The target is a DUF4911 domain-containing protein from Desulfitibacter: MNFDKEISILVKVATSEIDFLNKILEGYEGTALVTTENPQEGLVRLYTALSMKTMLLELLQKLPREVKVIDITE

The starting antibody Fv, numbered sequentially along each chain: VH: QVQLQQPGAELVRPGASVKLSCKASGYTSDFATVNWFKQRPDQGLEWIGRINVHDGGVHYNQKFKDKAILTVDRSSSTAYMQLSSLTSEDSAVYYCTRYDFILSYSGNGGYWGQGTSVTVSS VL: DVVMTQTPLSLPVSLGDQASISCRSSQTVQNSNRNTYLHWYLQKPGQSPKLLIYKVSNRASGVPDRFSGSGSGTDFTLKISRVEAEDLGVYFCSQALPFFRTFGGGTKLEIK

Predicted structure:
């Protein structure tokens, strides 16, 4: 089996920053995918591989925007 | 602009190991992945695996997990792939690619190396 | 595992012709957020593959508008409206879901 385990990371951002987050995290690589779950509350869910978790969490901390991690589902 | 530098060719003996390099020049970030691909003549591309530059986390194609070891040296911006127990089936061109999440913000996040031709012969 | 099947394997054309290349996946390459991670690459002789089209229909930077991609589900098409000499080479489709990559076998675009 060649699949890496899928996980999701629920984050909260200011609603004006949802497009910024999508642009940074979602590329053509297919290793981080972004879904807006509740745009009025700024809730965005990232679907990614377990092997990407540490790097993506660190990236979120370093963005020039405030991003709050709400939940991680493994 | 980012460029990926790979050596053009490697000549190796059967049964030996070789360590292929992929050096990024220009501005890069540690929030990047490096992927490796194998291409034999008249064949498509096979994905070997991915390594995260930030933390060295790896994910291998199961076919290559006993053949390839991926590493990074963040201080030199160089990714490596070591191929072991070489046979003639390992003779191929090997490409590295780098995707940088920070550079993707500007629309130019993905880059290919020019490939290293590995020839395994007695 | 996802198998990518390209047709034709060889596509002889005259300059100025329209060319059409098909790619079929053994299963959907659309994920739960409805993005379809189906990409097209061009490999010119002696060069590395270069991204041409990403996510079905988006042209990569610097790619002329004579290239277009379309499709959905498991069936995808790359079209070149007017083939130029610089377009010759091998075209690959690829998929990047779920979290690994597979490539089609390639289509060689060549002059008759």
């Amino acid at each position: 089996m060649n699949f890496d385990k899928e996980i999701s990371i629920l984050v909260k951002v200011a609603t004006s920053e949802i497009d910024f987050l999508n642009k940074i995290l979602e590329g053509y690589e297919g290793t981080a995918l972004v879904t807006t779950e509740n745009p009025q509350e700024g809730l965005v869910r990232l679907y990614t591989a377990l092997s990407m978790k540490t790097m993506l969490l660190e990236l979120l901390q370093k963005l020039p925007r405030e991003v709050k991690v709400i939940d991680i589902t493994e | 602009q980012v460029q990926l530098q790979q050596p053009g060719a490697e000549l190796v003996r059967p049964g030996a190991s070789v360590k292929l390099s992929c050096k990024a020049s220009g501005y890069t970030s540690d929030f990047a992945t490096v992927n490796w691909f194998k291409q034999r003549p008249d064949q498509g591309l096979e994905w070997i695996g991915r390594i995260n530059v930030h933390d060295g986390g790896v994910h291998y194609n199961q076919k290559f997990k006993d053949k390839a070891i991926l590493t990074v040296d963040r201080s030199s911006s160089t990714a490596y792939m070591q191929l072991s127990s070489l046979t003639s089936e390992d003779s191929a061109v090997y490409y590295c690619t780098r995707y940088d999440f920070i550079l993707s913000y500007s629309g130019n996040g993905g880059y290919w190396g020019q490939g290293t031709s590995v020839t395994v012969s007695s | 595992d996802v198998v990518m099947t390209q047709t034709p394997l060889s596509l002889p054309v005259s300059l100025g012709d329209q060319a059409s290349i098909s790619c079929r996946s053994s299963q959907t390459v659309q994920n739960s957020n409805r993005n379809t991670y189906l990409h097209w690459y061009l490999q010119k002789p002696g060069q590395s593959p270069k991204l041409l089209i990403y996510k079905v229909s988006n042209r990569a930077s610097g790619v002329p508008d004579r290239f277009s991609g379309s499709g959905s589900g498991t069936d995808f098409t790359l079209k070149i409206s007017r083939v130029e000499a610089e377009d010759l080479g091998v075209y690959f489709c690829s998929q990047a879901l779920p979290f690994f990559r597979t490539f089609g076998g390639g289509t060689k675009l060549e002059i008759k």

All structures and effects here are computed predictions, assessed at the binding interface rather than measured.

## Design 1: heavy Phe31 and light Pro98

The substitutions are heavy Phe31 to Val and light Pro98 to Leu. Phe31, in CDR-H1, lies against target Met55, Glu58, Leu59 and Lys62, while Pro98, in CDR-L3, has no steady contact.

With both made, binding is likely to be comparable, so the starting design remains the parent. Val31 keeps those neighbors except Glu58, and Leu98 reaches target Glu6 and Ala49. A small loss may offset a small gain.

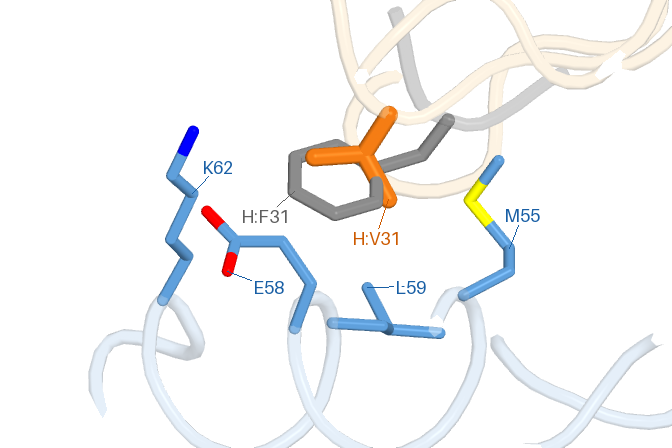
Heavy Phe31 to Val beside target Met55, Glu58, Leu59 and Lys62, with the old side chain gray, the new one orange and the target's residues blue. Throughout, dashed lines are the polar contacts of just the one model drawn; the text goes by what most predictions agree on, which may be fewer bonds.

## Design 2: heavy Ser104 and Tyr105

In CDR-H3, heavy Ser104 goes to Met and Tyr105 to Glu. Ser104 hydrogen-bonds to the backbone of target Ile24, and Tyr105 rests on Phe20 and Ile24.

Predicted binding stays level, and the parent is kept. Met104 only grazes target Lys23, and Glu105 only grazes Tyr28. The old contacts may be dispensable, or a new hydrogen bond from the heavy Gly107 backbone to target Tyr28 may compensate.

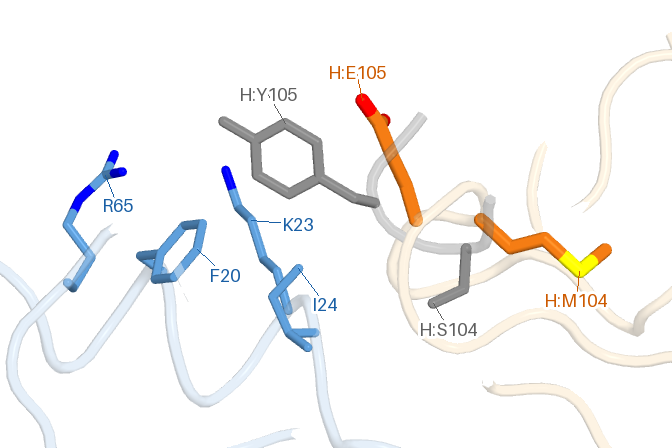
Heavy Ser104 to Met and Tyr105 to Glu, with target Phe20, Lys23, Ile24 and Arg65.

## Design 3: heavy Phe101

Heavy Phe101 to Ala changes a CDR-H3 residue nestled among target Leu25, Met52, Met55, Leu56 and Leu59.

The predicted consequence is weakened binding, so Phe101 stays. Ala101 makes only glancing contact with target Ile24, Thr31 and Leu59. A methyl group probably cannot fill the hydrophobic space between these helices as the ring does.

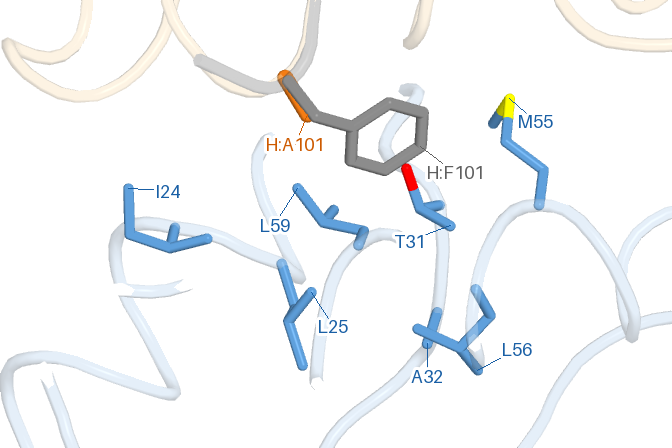
Heavy Phe101 to Ala, with target Ile24, Leu25, Thr31, Ala32, Met55, Leu56 and Leu59.

## Design 4: heavy Tyr99

Heavy Tyr99 to Leu replaces a CDR-H3 ring that lies against target loop residues Tyr28 and Glu29.

Computed binding is weaker, and the substitution is dropped. Leu99 merely brushes target Gly27 and Thr31, and heavy Asn35 loses its hydrogen bond to target Glu29. The loop seems to suit a long, flat ring better than a branched aliphatic group.

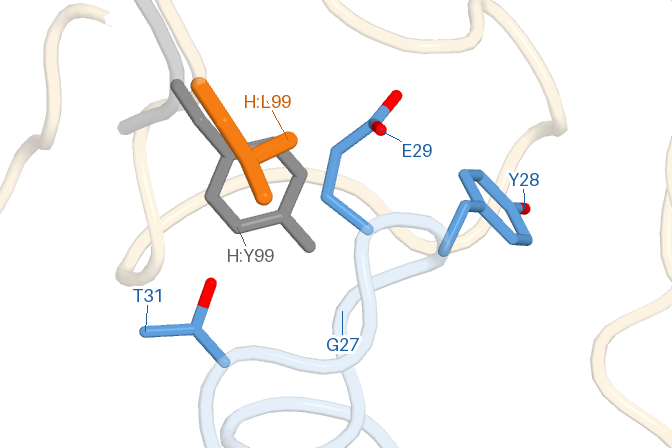
Heavy Tyr99 to Leu, with target Gly27, Tyr28, Glu29 and Thr31.

## Design 5: heavy His54 and light Asn31

Heavy His54 to Tyr is paired with light Asn31 to Ser. His54, in CDR-H2, sits on target Met55 and Glu58, and Asn31, in CDR-L1, touches target Leu33.

If tested, this design should come out ahead, and it becomes the parent. Tyr54 adds target Thr54 to the histidine's contacts, while Ser31 hardly reaches Leu33. Broader coverage of the helix is a plausible reason, but neither substitution is tried alone.

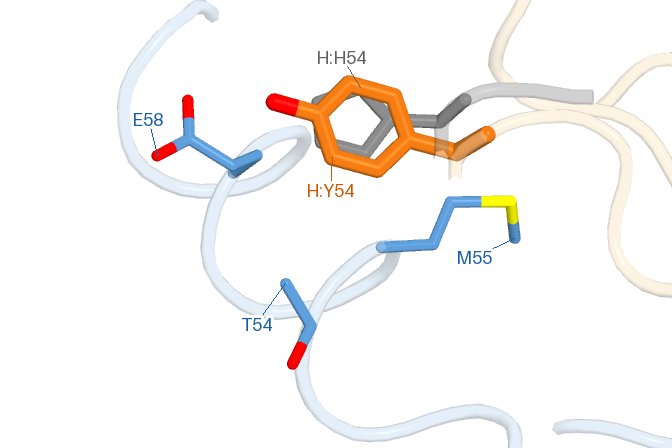
Heavy His54 to Tyr, with target Thr54, Met55 and Glu58.

## Design 6: heavy Gly110

Heavy Gly110 to Thr adds a side chain in CDR-H3, where the glycine just skims target Tyr28.

Binding is likely to be poorer, so Gly110 stays. Thr110 only skims target Tyr28 and Glu29, while heavy Tyr99 and light Tyr37 lose their packing on Tyr28. The added bulk may disturb how its neighbors hold the target loop.

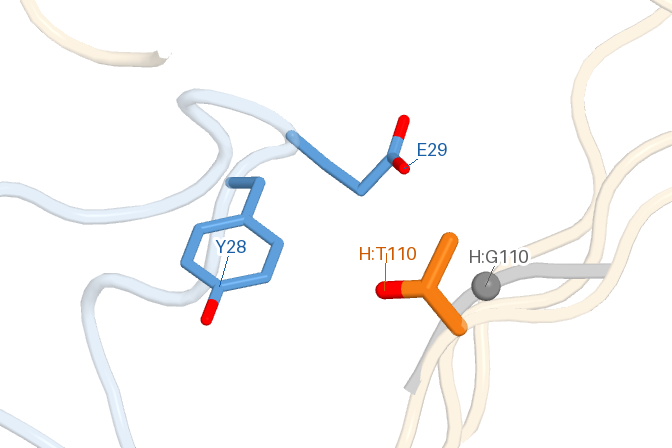
Heavy Gly110 to Thr, with target Tyr28 and Glu29.

## Design 7: heavy Asp55 and light Ser31

This design combines heavy Asp55 to Asn with light Ser31 to Pro. Asp55, in CDR-H2, lightly touches target Ser51, Thr54 and Met55, and Ser31 grazes Leu33.

Predicted binding drops, and both are discarded. Asn55 gains hydrogen bonds to target Thr54 and the Ser51 backbone, and Pro31 still grazes Leu33, but light Asn33 loses its bond to the target Val34 backbone. Proline may constrain CDR-L1 unfavorably, though either substitution could be responsible.

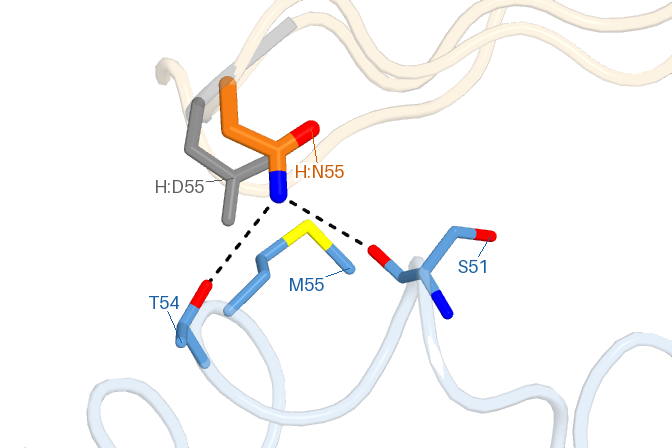
Heavy Asp55 to Asn, with target Ser51, Thr54 and Met55.

## Design 8: light Asn33

Light Asn33 to Arg lengthens a CDR-L1 residue that contacts target Val34 and hydrogen-bonds to its backbone.

The predicted consequence is preserved binding, with no change of parent. The pose shifts: Arg33 forms a salt bridge with target Glu6, bonds to the Glu6 and Thr73 backbones, and touches Ile7 and Tyr47. Heavy Thr33 and Asn35 lose their bonds to target Glu29, so the shift seems to trade one set of contacts for another.

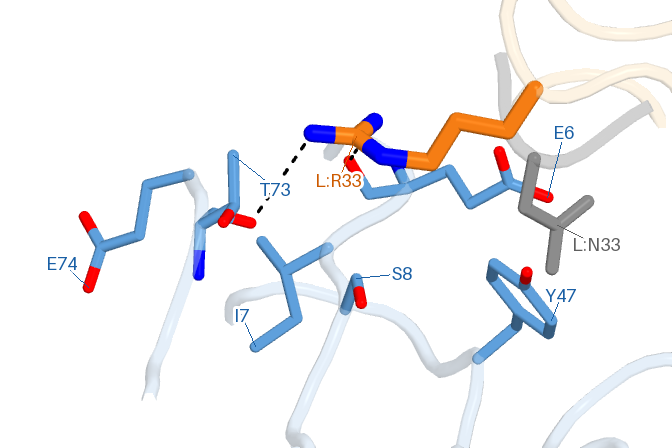
Light Asn33 to Arg, with the old binder laid onto the new pose, beside target Glu6, Ile7, Ser8, Tyr47, Thr73 and Glu74.

## Design 9: light Phe99

Light Phe99 to Arg alters a CDR-L3 residue lying across target Asp4, Lys5, Glu6 and Ala49.

Computed binding is essentially unaltered, and the parent stands. Arg99 hydrogen-bonds to the target Asp4 backbone and rests on Glu6, without a salt bridge. The polar contact may make up for reduced packing, suggesting that a ring is optional here.

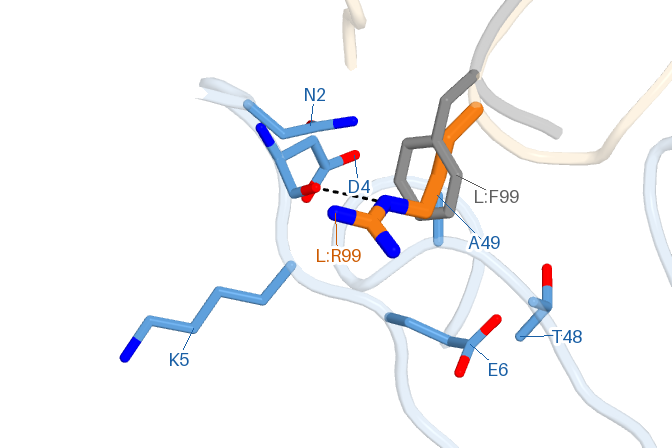
Light Phe99 to Arg, with target Asn2, Asp4, Lys5, Glu6, Thr48 and Ala49.

## Design 10: heavy Gly57

Heavy Gly57 to Ser changes a CDR-H2 position in faint contact with target Ser51.

This design should come out level with the parent, which is retained. Ser57 settles against target Ser51, and light Arg101 gains a hydrogen bond to target Thr31. There is apparently room for a small side chain, but little benefit.

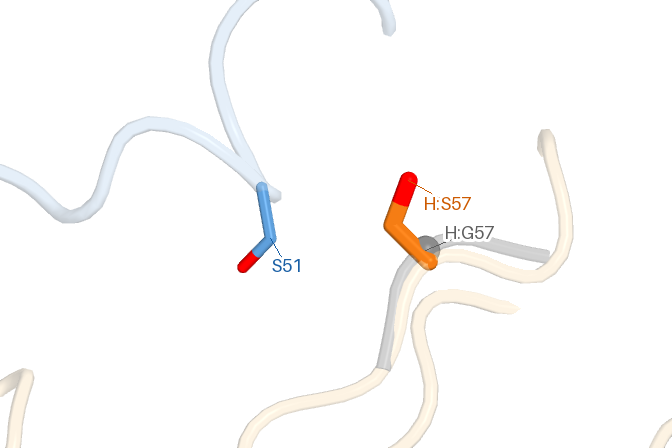
Heavy Gly57 to Ser, with target Ser51.

## Design 11: heavy Asn52

Heavy Asn52 to Leu replaces a CDR-H2 amide that hydrogen-bonds to the target Ser51 backbone and touches Met52 and Met55.

Binding is likely to be poorer, so Asn52 stays. Leu52 still touches both methionines but cannot make the hydrogen bond, and heavy Thr33 and Asn35 lose their bonds to target Glu29. Despite its hydrophobic neighbors, this position probably needs a compact polar group.

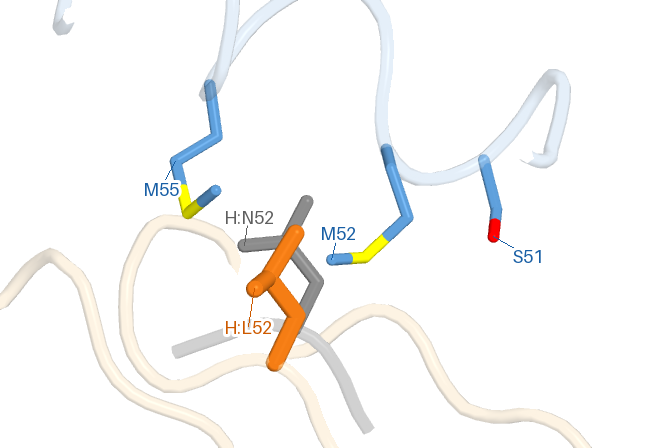
Heavy Asn52 to Leu, with target Ser51, Met52 and Met55.

## Design 12: heavy Phe101 and Ser104

Heavy Phe101 to Glu comes with heavy Ser104 to Thr. Phe101 occupies the target's leucine and methionine patch, and Ser104 bonds to the target Ile24 backbone.

Predicted binding drops sharply, and neither is kept. Glu101 hydrogen-bonds to target Thr31 and touches Leu59 but leaves the rest of the patch, while Thr104 only brushes Gly27. A charge in this hydrophobic site is the likelier cause, given the alanine result, though Thr104 may contribute.

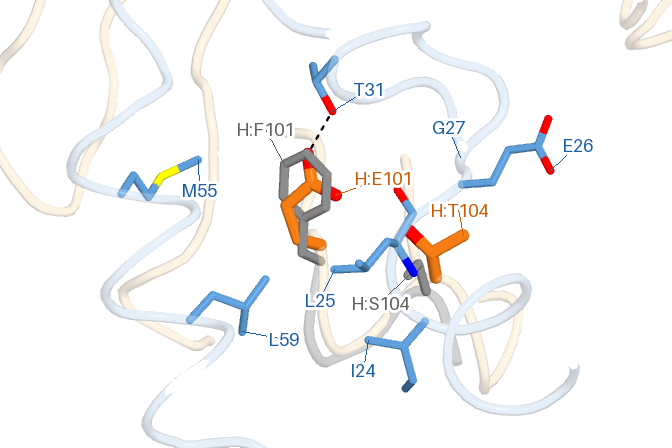
Heavy Phe101 to Glu and Ser104 to Thr, with target Ile24, Leu25, Glu26, Gly27, Thr31, Met55 and Leu59.

## Design 13: light Phe99

Light Phe99 to Met revisits the ring on target Asp4, Lys5, Glu6 and Ala49.

The predicted consequence is strengthened binding, making this the new parent. Met99 keeps those contacts except Asp4, and neighboring light Pro98 exchanges target Gly30 for Ala32. A flexible, uncharged chain may let CDR-L3 seat better while keeping packing that arginine gives up, although the contacts alone do not settle it.

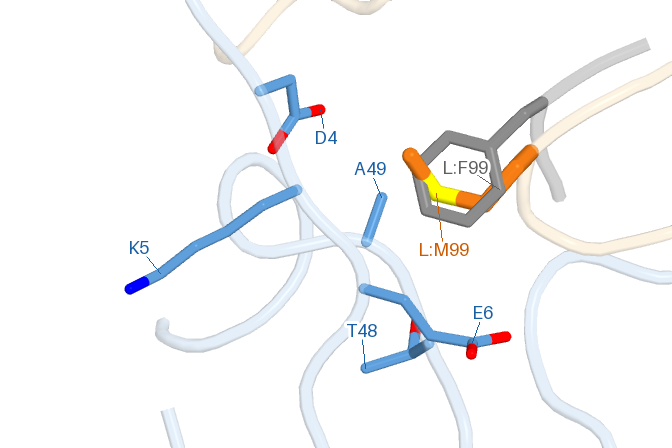
Light Phe99 to Met, with target Asp4, Lys5, Glu6, Thr48 and Ala49.

## Design 14: light Tyr37

Light Tyr37 to Ser removes a CDR-L1 ring that hydrogen-bonds to target Glu26 and lies against Glu26 and Leu33.

Computed binding is tighter, and this design becomes the parent. Ser37 has no steady target contact. However, heavy Arg50 gains a salt bridge to target Glu29, which light Arg101 gives up, and a hydrogen bond to Thr31. Removing the ring may let the target loop settle better against the heavy chain.

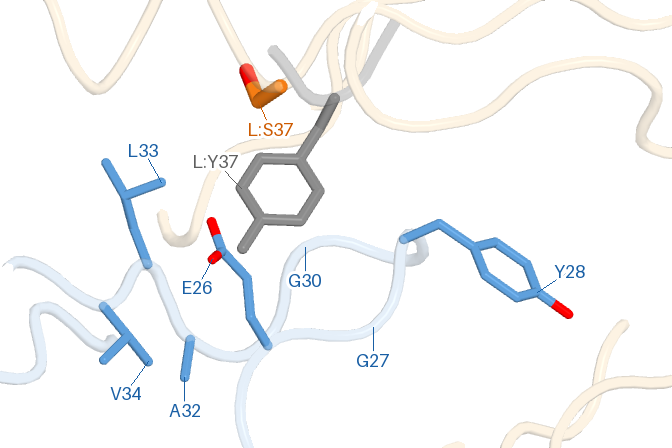
Light Tyr37 to Ser, with target Glu26, Gly27, Tyr28, Gly30, Ala32, Leu33 and Val34.

## Design 15: heavy Asn52 and light Pro98

Heavy Asn52 to Arg is paired with light Pro98 to Asn. Asn52 bonds to the target Ser51 backbone beside Met52 and Met55, and Pro98 now sits against target Thr31, Ala32, Leu33, Tyr47 and Thr48.

If tested, this design should fall far behind the parent, so it is dropped. The complex cannot be modelled reliably, leaving the new contacts unknown. Arginine may be too large for its site, or losing proline may loosen CDR-L3.

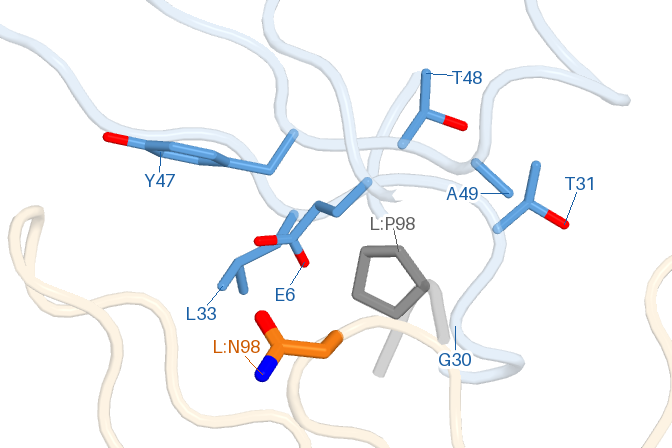
Light Pro98 to Asn, with the variant laid onto the parent's pose, beside target Glu6, Gly30, Thr31, Leu33, Tyr47, Thr48 and Ala49.

## Design 16: heavy Gly57 and light Met99

The substitutions are heavy Gly57 to Leu and light Met99 to Asp. Gly57 skims target Ser51 and Met52, and Met99 lies on Lys5, Glu6 and Ala49.

Binding is likely to be far poorer, and the parent is kept. Leu57 reaches target Phe3 and Ser51, Asp99 only grazes Asp4, and heavy Arg50 loses its bonds to target Glu29 and Thr31. Aspartate may be repelled by target Asp4 and Glu6, but crowding by Leu57 could also matter.

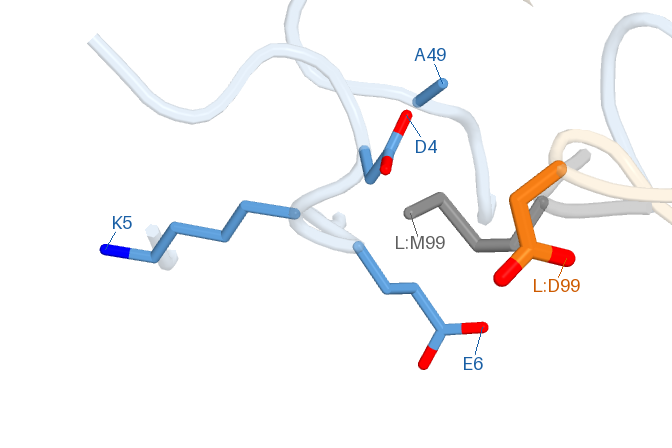
Light Met99 to Asp, with target Asp4, Lys5, Glu6 and Ala49.

## The best design and what the predictions favor

Design 14 is the best overall, carrying heavy His54 to Tyr and light Asn31 to Ser, Tyr37 to Ser and Phe99 to Met. Its interface is modelled confidently, and its predicted binding is far better than the starting design's.

Its sequence: VH: QVQLQQPGAELVRPGASVKLSCKASGYTSDFATVNWFKQRPDQGLEWIGRINVYDGGVHYNQKFKDKAILTVDRSSSTAYMQLSSLTSEDSAVYYCTRYDFILSYSGNGGYWGQGTSVTVSS VL: DVVMTQTPLSLPVSLGDQASISCRSSQTVQSSNRNTSLHWYLQKPGQSPKLLIYKVSNRASGVPDRFSGSGSGTDFTLKISRVEAEDLGVYFCSQALPMFRTFGGGTKLEIK

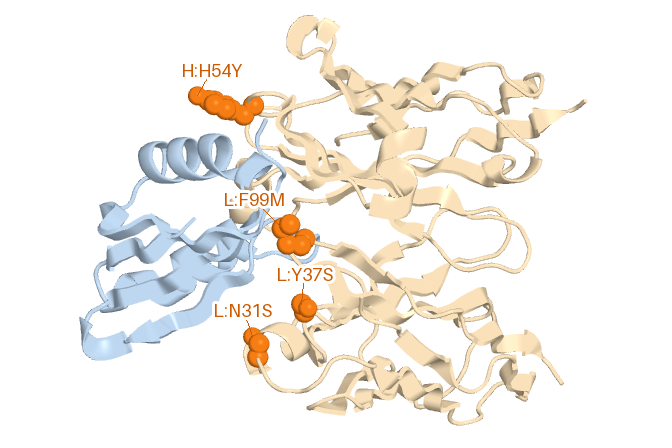
The whole final complex, with the target pale blue, the binder pale orange and the side chains that differ from the start as orange spheres.

On the target's helices, the predictions favor a large hydrophobic group at heavy 101, against Leu25, Met55, Leu56 and Leu59. They also favor a compact amide at heavy 52 for the target Ser51 backbone. Tyrosine suits heavy 54, though it improves predicted binding only as part of a pair.

At the target loop, they favor an aromatic heavy 99 against Tyr28 and Glu29, glycine at heavy 110, and a small residue at light 37. In the best model, heavy Thr33, Asn35 and Arg50 all bond to target Glu29. Near target Lys5, Glu6 and Ala49, light 99 does best with flexible, uncharged methionine.

The predictions argue against shrinking heavy Phe101, adding bulk at heavy 110, or putting leucine at heavy 52 or 99. Acidic residues at heavy 101 or light 99, and heavy Arg52 with light Asn98, also look unfavorable, though that evidence comes only from paired substitutions.